# Side-chain swaps in a nanobody against a multi-ubiquitin domain-containing protein

The target was a multi-ubiquitin domain-containing protein from Alphaproteobacteria, possibly one domain of it: MTSPQNGGKPPDIEHGLDHLKAAKHDLTLAHQAEHRTEDEIRKAEHEIEGALAHHETEIIVNSRPREIPGKIAGFEQVVQLAFPGGTADQNTVYSMTYRHAAAHPHAGELGPGGKVKVRKGTVFNVTRTVRS

The starting nanobody (VHH) was: EVQLVESGGGVVQPGGSLRLSCAASGFTIRDNVLYWYRQAAGIERELIASIWGPGNILYVKSVKGRFTISRDNSENTMYLQMNSLRAEDTGLYYCATSLYSEVQPSGRLHWGQGTLVTVSS

Numbering runs sequentially along each chain, without an antibody scheme. The target site included helical residues such as E76, Q77 and Q80, strand residues such as I72 and K115 to K117, and loops spanning G85 to D89 and L110 to G114. All structures and effects on binding were computed, not measured.

Each step modified the parent sequence, meaning the best design so far. The first parent had no reliably modelled position on the target.

## Step 1: P105W

P105W, in the binder's CDR3, was predicted to impair binding. A bulky indole replaced a ring that restrains the backbone, but neither version docked convincingly, so contacts could not explain the result.

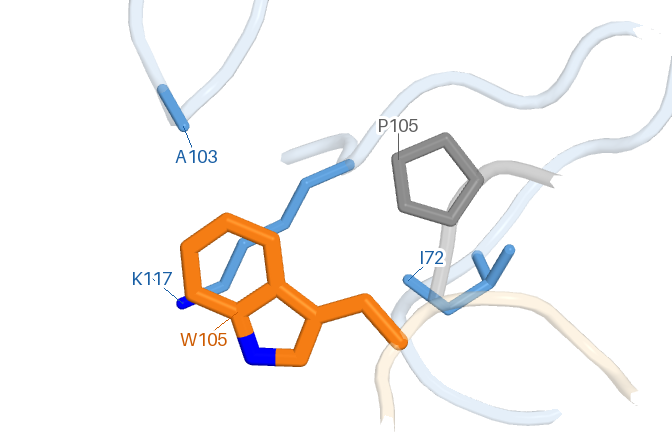
P105W is shown near target I72, A103 and K117, with the old side chain gray, the new one orange and target residues blue. Here and below, any dashes link polar atoms that lie close in one sampled model; the description keeps to bonds found in a majority of the models.

## Step 2: L99W/V103I

With L99W/V103I, predicted binding was weaker. Enlarging two hydrophobic CDR3 side chains left the binder's placement uncertain, with no contacts to interpret. The starting design remained the parent.

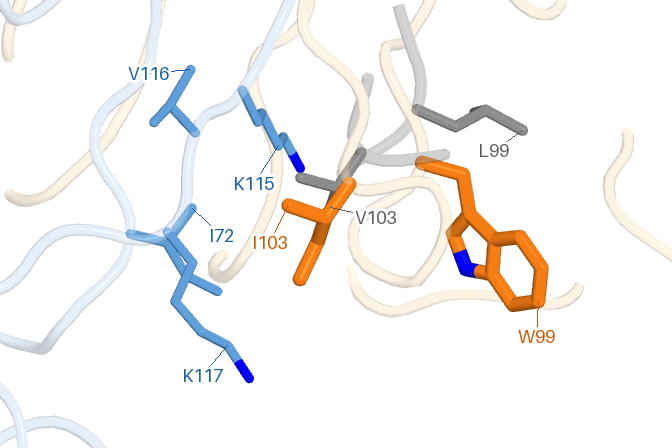
L99W and V103I are shown with target I72, K115, V116 and K117.

## Step 3: N32D/G107A

N32D/G107A was expected to enhance affinity and became the parent sequence. The nanobody now took up a defined position, with A107 in CDR3 resting against target G113, while D32 in CDR1 made no consistent contact. Alanine adds a methyl group and limits backbone freedom, which may have settled the loop, although an indirect effect of D32 could not be excluded.

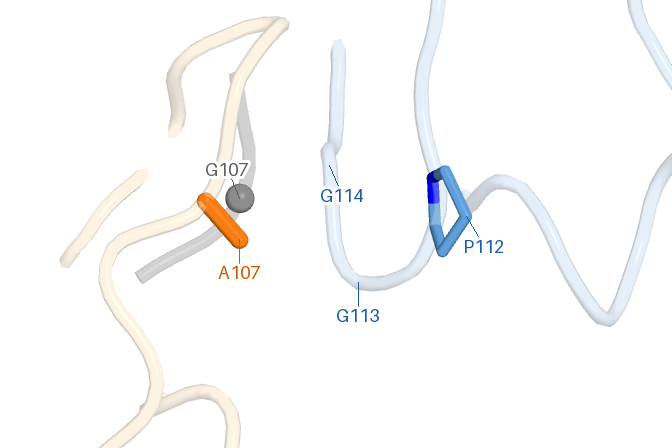
G107A is shown beside target P112, G113 and G114.

## Step 4: Y35P/Y59F

Predicted binding was much weaker after Y35P/Y59F. In CDR1, Y35 had packed against target E76 and hydrogen-bonded to both E76 and the G113 backbone, whereas Y59 in CDR2 had only grazed target T87 and A88. The variant could not be placed reliably. Losing Y35 seemed the likelier cause, but the swaps were not separated.

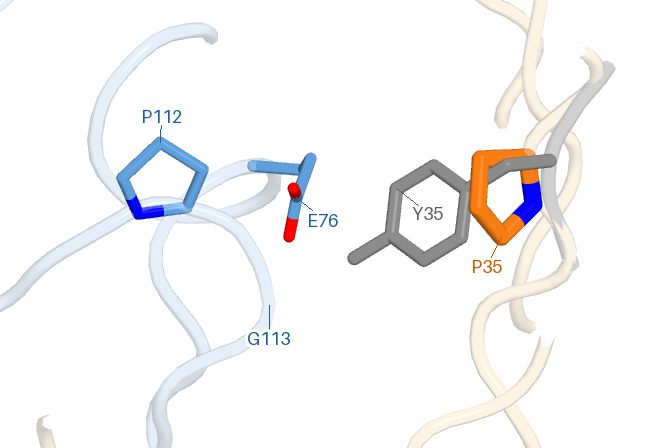
Y35P is overlaid on the earlier pose, near target E76, P112 and G113.

## Step 5: V33F/I57T

V33F/I57T was predicted to improve binding greatly and was carried forward. In CDR1, V33 had merely brushed target E76, while the larger F33 ring lay against G74, Q77 and K115. In CDR2, I57 had lacked a stable partner, while T57 hydrogen-bonded through its backbone to target Q80.

Binder L58 also gained packing on target E76, and binder E102 a backbone hydrogen bond to target K115. Binder E46, S98 and P105 gave up contacts with target Q90, G113 and V116, respectively. The ring plausibly filled space that valine could not reach, but the credit belonged to the pair.

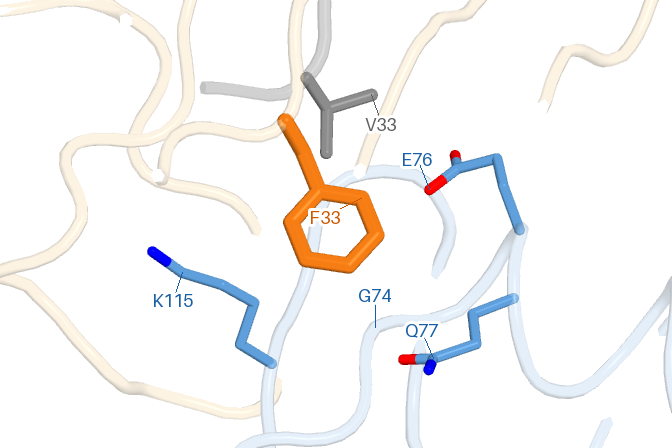
V33F is shown among target G74, E76, Q77 and K115.

## Step 6: P105T

The CDR3 swap P105T was expected to reduce affinity sharply. The binder's proline had nestled against target Y98, P105 and L110, with a main-chain hydrogen bond to target G111. With threonine, no dependable pose remained. Proline probably supplied both a compact nonpolar surface and the right loop shape, consistent with tryptophan also faring poorly.

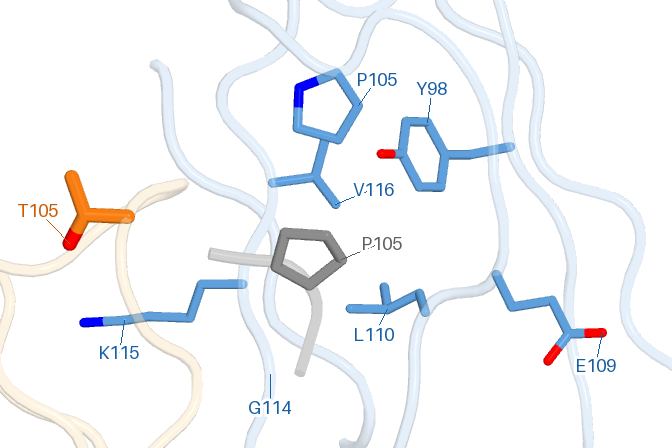
Binder P105T is overlaid on the earlier pose, near target Y98, P105 and L110.

## Step 7: V103P/L109I

V103P/L109I, both in CDR3, made predicted binding far weaker. V103 had packed against target I72, K115, V116 and K117, while L109 had scarcely reached target G113. The variant had no clear placement. Proline may have distorted a closely engaged stretch of backbone, though L109I could also have contributed.

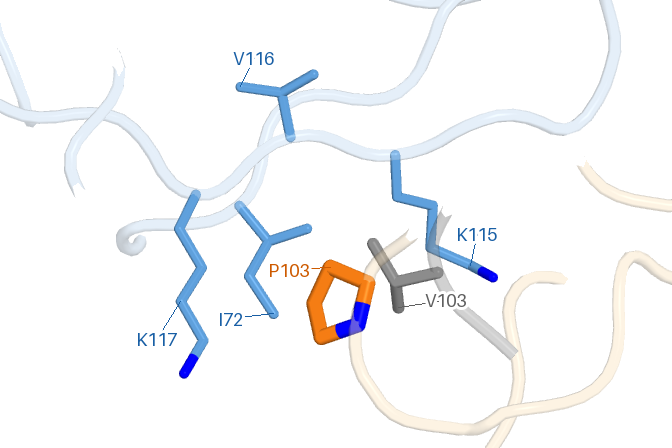
V103P is shown with target I72, K115, V116 and K117.

## Step 8: T57V/A107H

T57V/A107H was predicted to impair binding severely. Position 57 traded its backbone hydrogen bond to target Q80 for a glancing contact, and binder V60 lost its packing on target D89. Where A107 had sat against target G113, H107 only skimmed P112. Histidine may have been too large beside this glycine-rich loop, but its effect was not isolated.

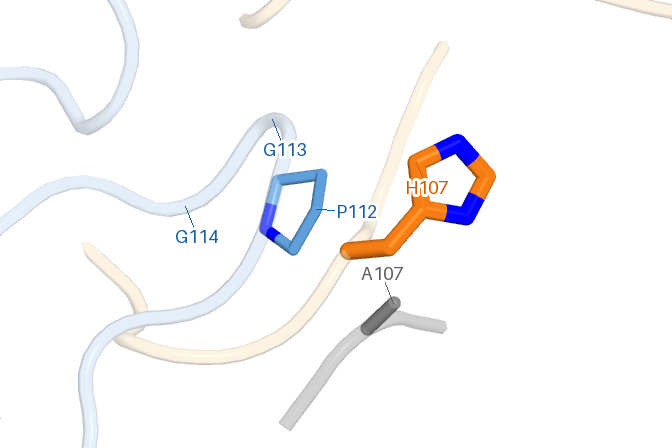
A107H is shown beside target P112, G113 and G114.

## Step 9: F33P

For F33P in CDR1, predicted binding was much weaker. Proline kept contact with target K115 but lost G74 and Q77. The contacts that binder T57, L58 and E102 had gained in step 5 also disappeared, and new ones from binder V60 and S62 to target Q90, and from K64 to target T87, did not compensate. This single swap suggested that the aromatic ring supported the wider interface, although proline may also have strained the backbone.

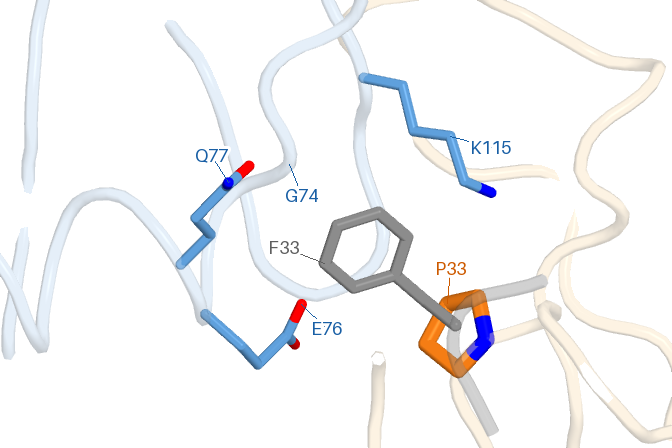
F33P is shown among target G74, E76, Q77 and K115.

## Step 10: S98A/S106G

S98A/S106G, which removed two CDR3 hydroxyls, was expected to reduce affinity greatly. A98 kept a backbone hydrogen bond to target K115 but lacked serine's side-chain bonds to K115 and the G113 backbone. Position 106 lost a faint contact with target G114, and the backbone bonds from binder T57 and E102 vanished. The S98 hydroxyl was plausibly the greater loss of the two.

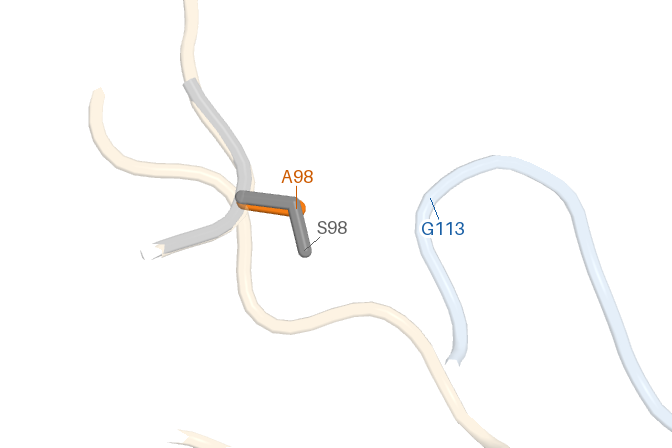
S98A is shown near target G113, with the old binder overlaid on the new pose.

## Step 11: L109N

Predicted binding was far weaker with L109N in CDR3. Leucine had made only marginal contact with target G113, yet the variant no longer docked reliably. The contacts did not explain this; perhaps the hydrophobic side chain supported the binder's own loop.

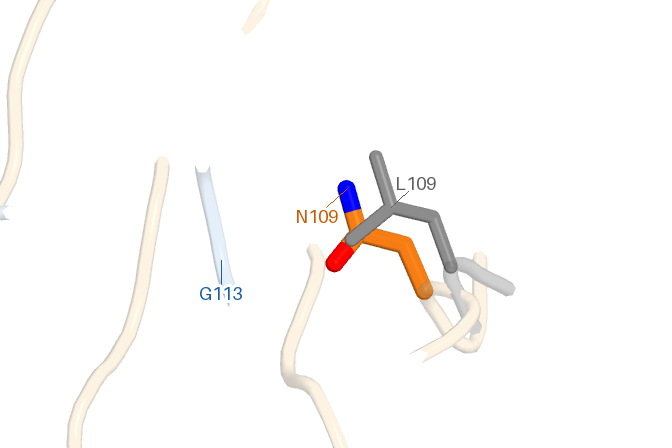
L109N is shown near target G113.

## Step 12: F33S/Y35H

The CDR1 pair F33S/Y35H was predicted to impair binding heavily. Serine removed the ring that had covered target G74, Q77 and K115, while the shorter histidine probably could not reproduce tyrosine's hydrogen bond to target E76. No trustworthy pose emerged, and the step 5 design remained the parent.

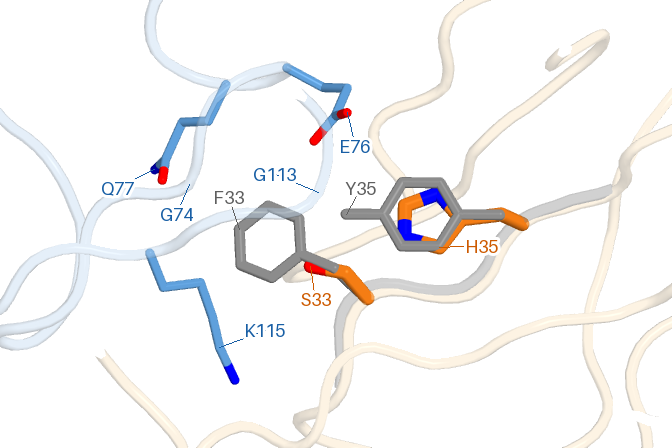
F33S and Y35H are overlaid on the earlier pose, near target G74, E76, Q77, G113 and K115.

## Step 13: L58F

L58F in CDR2 was expected to enhance affinity and joined the parent sequence. Leucine had packed only on target E76, whereas phenylalanine also reached Q80 and T87. Framework K64 gained a hydrogen bond to the backbone of target G85. The broader ring probably covered more of these polar residues' carbon surfaces, outweighing the loss of binder T57's bond to target Q80 and V60's packing on target D89.

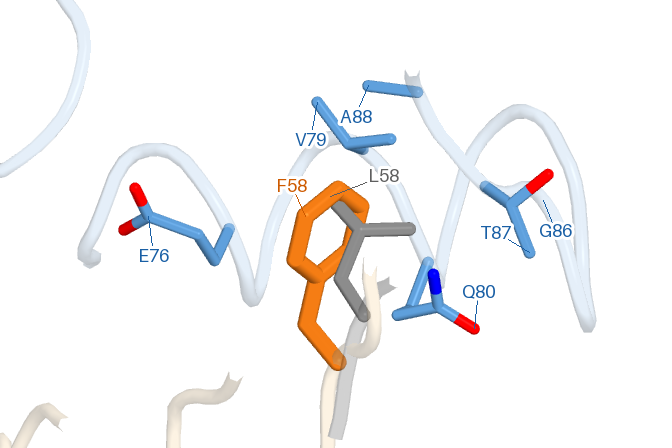
L58F is shown with target E76, V79, Q80 and T87.

## Step 14: R30L/P105L

After R30L/P105L, predicted binding was much weaker, and the pose became uncertain. R30 in CDR1 had held no lasting contact, while binder P105 had still engaged target Y98, P105, L110 and G111. The result fitted a need for proline rather than just any hydrophobic residue, though R30L may have shared responsibility.

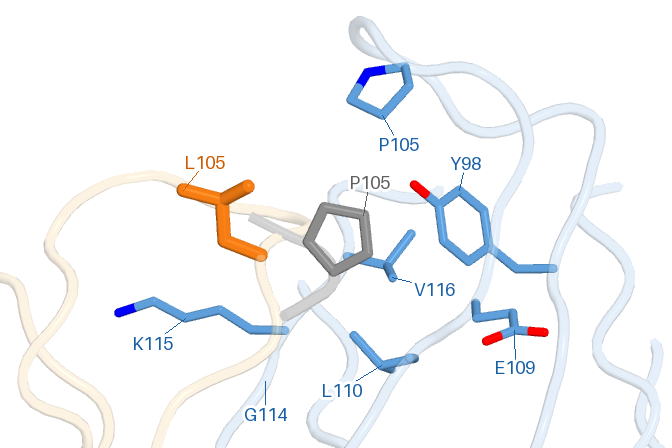
Binder P105L is shown with target Y98, P105 and L110.

## Step 15: Y35R/Y100D

Y35R/Y100D was expected to reduce affinity substantially. In CDR1, R35 replaced a hydrogen bond to target E76 with a salt bridge and kept its packing on G113. In CDR3, D100 exchanged packing on target I72 for a salt bridge to K115. Binder S50 gained contacts with target E76, but S98 and E102 each lost a hydrogen bond to target K115, and binder P105 left target L110. Charge pairing apparently did not repay the disturbed CDR3 contacts.

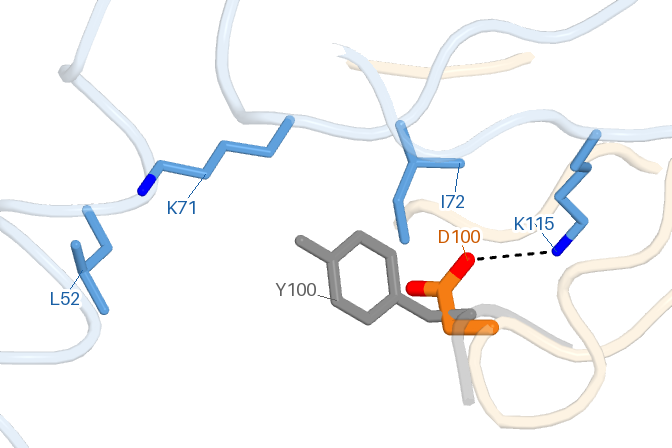
Y100D is shown with target L52, K71, I72 and K115.

## The final design

The best design came from step 13 and carried N32D/V33F/I57T/L58F/G107A. Its interface was confidently modelled, and its predicted binding was far stronger than at the start.

Its sequence was: EVQLVESGGGVVQPGGSLRLSCAASGFTIRDDFLYWYRQAAGIERELIASIWGPGNTFYVKSVKGRFTISRDNSENTMYLQMNSLRAEDTGLYYCATSLYSEVQPSARLHWGQGTLVTVSS

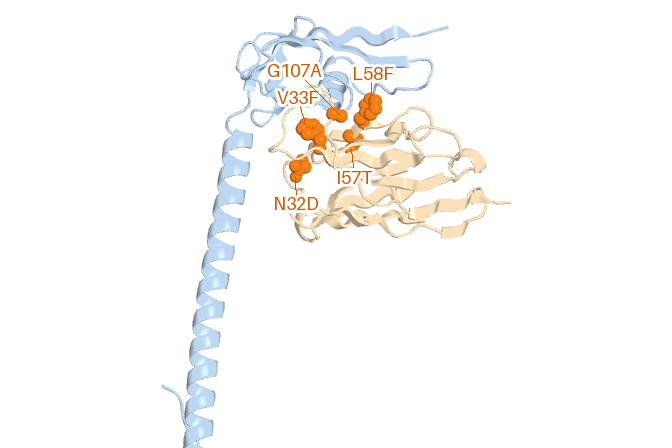
The whole complex is shown with the target pale blue, the binder pale orange and the changed side chains as orange spheres.

## What this target wants

The predictions favored aromatic binder residues around the target helix bearing E76, Q77 and Q80: phenylalanine at 33 and 58, a hydrogen-bonding tyrosine at 35, and W52, which was never varied. Framework K61 and K64, also untested, met the target loop from G85 to D89.

In CDR3, they favored hydrogen bonds to target K115 from the S98 hydroxyl and the loop's backbone, along with packing by Y100 and V103, proline at 105, a small alanine at 107 and leucine at 109. Several of these preferences rested on paired swaps. The predictions argued against replacing binder P105, putting proline at other contact positions, adding bulk at 107, or trading the interface tyrosines for charged residues, even where salt bridges formed.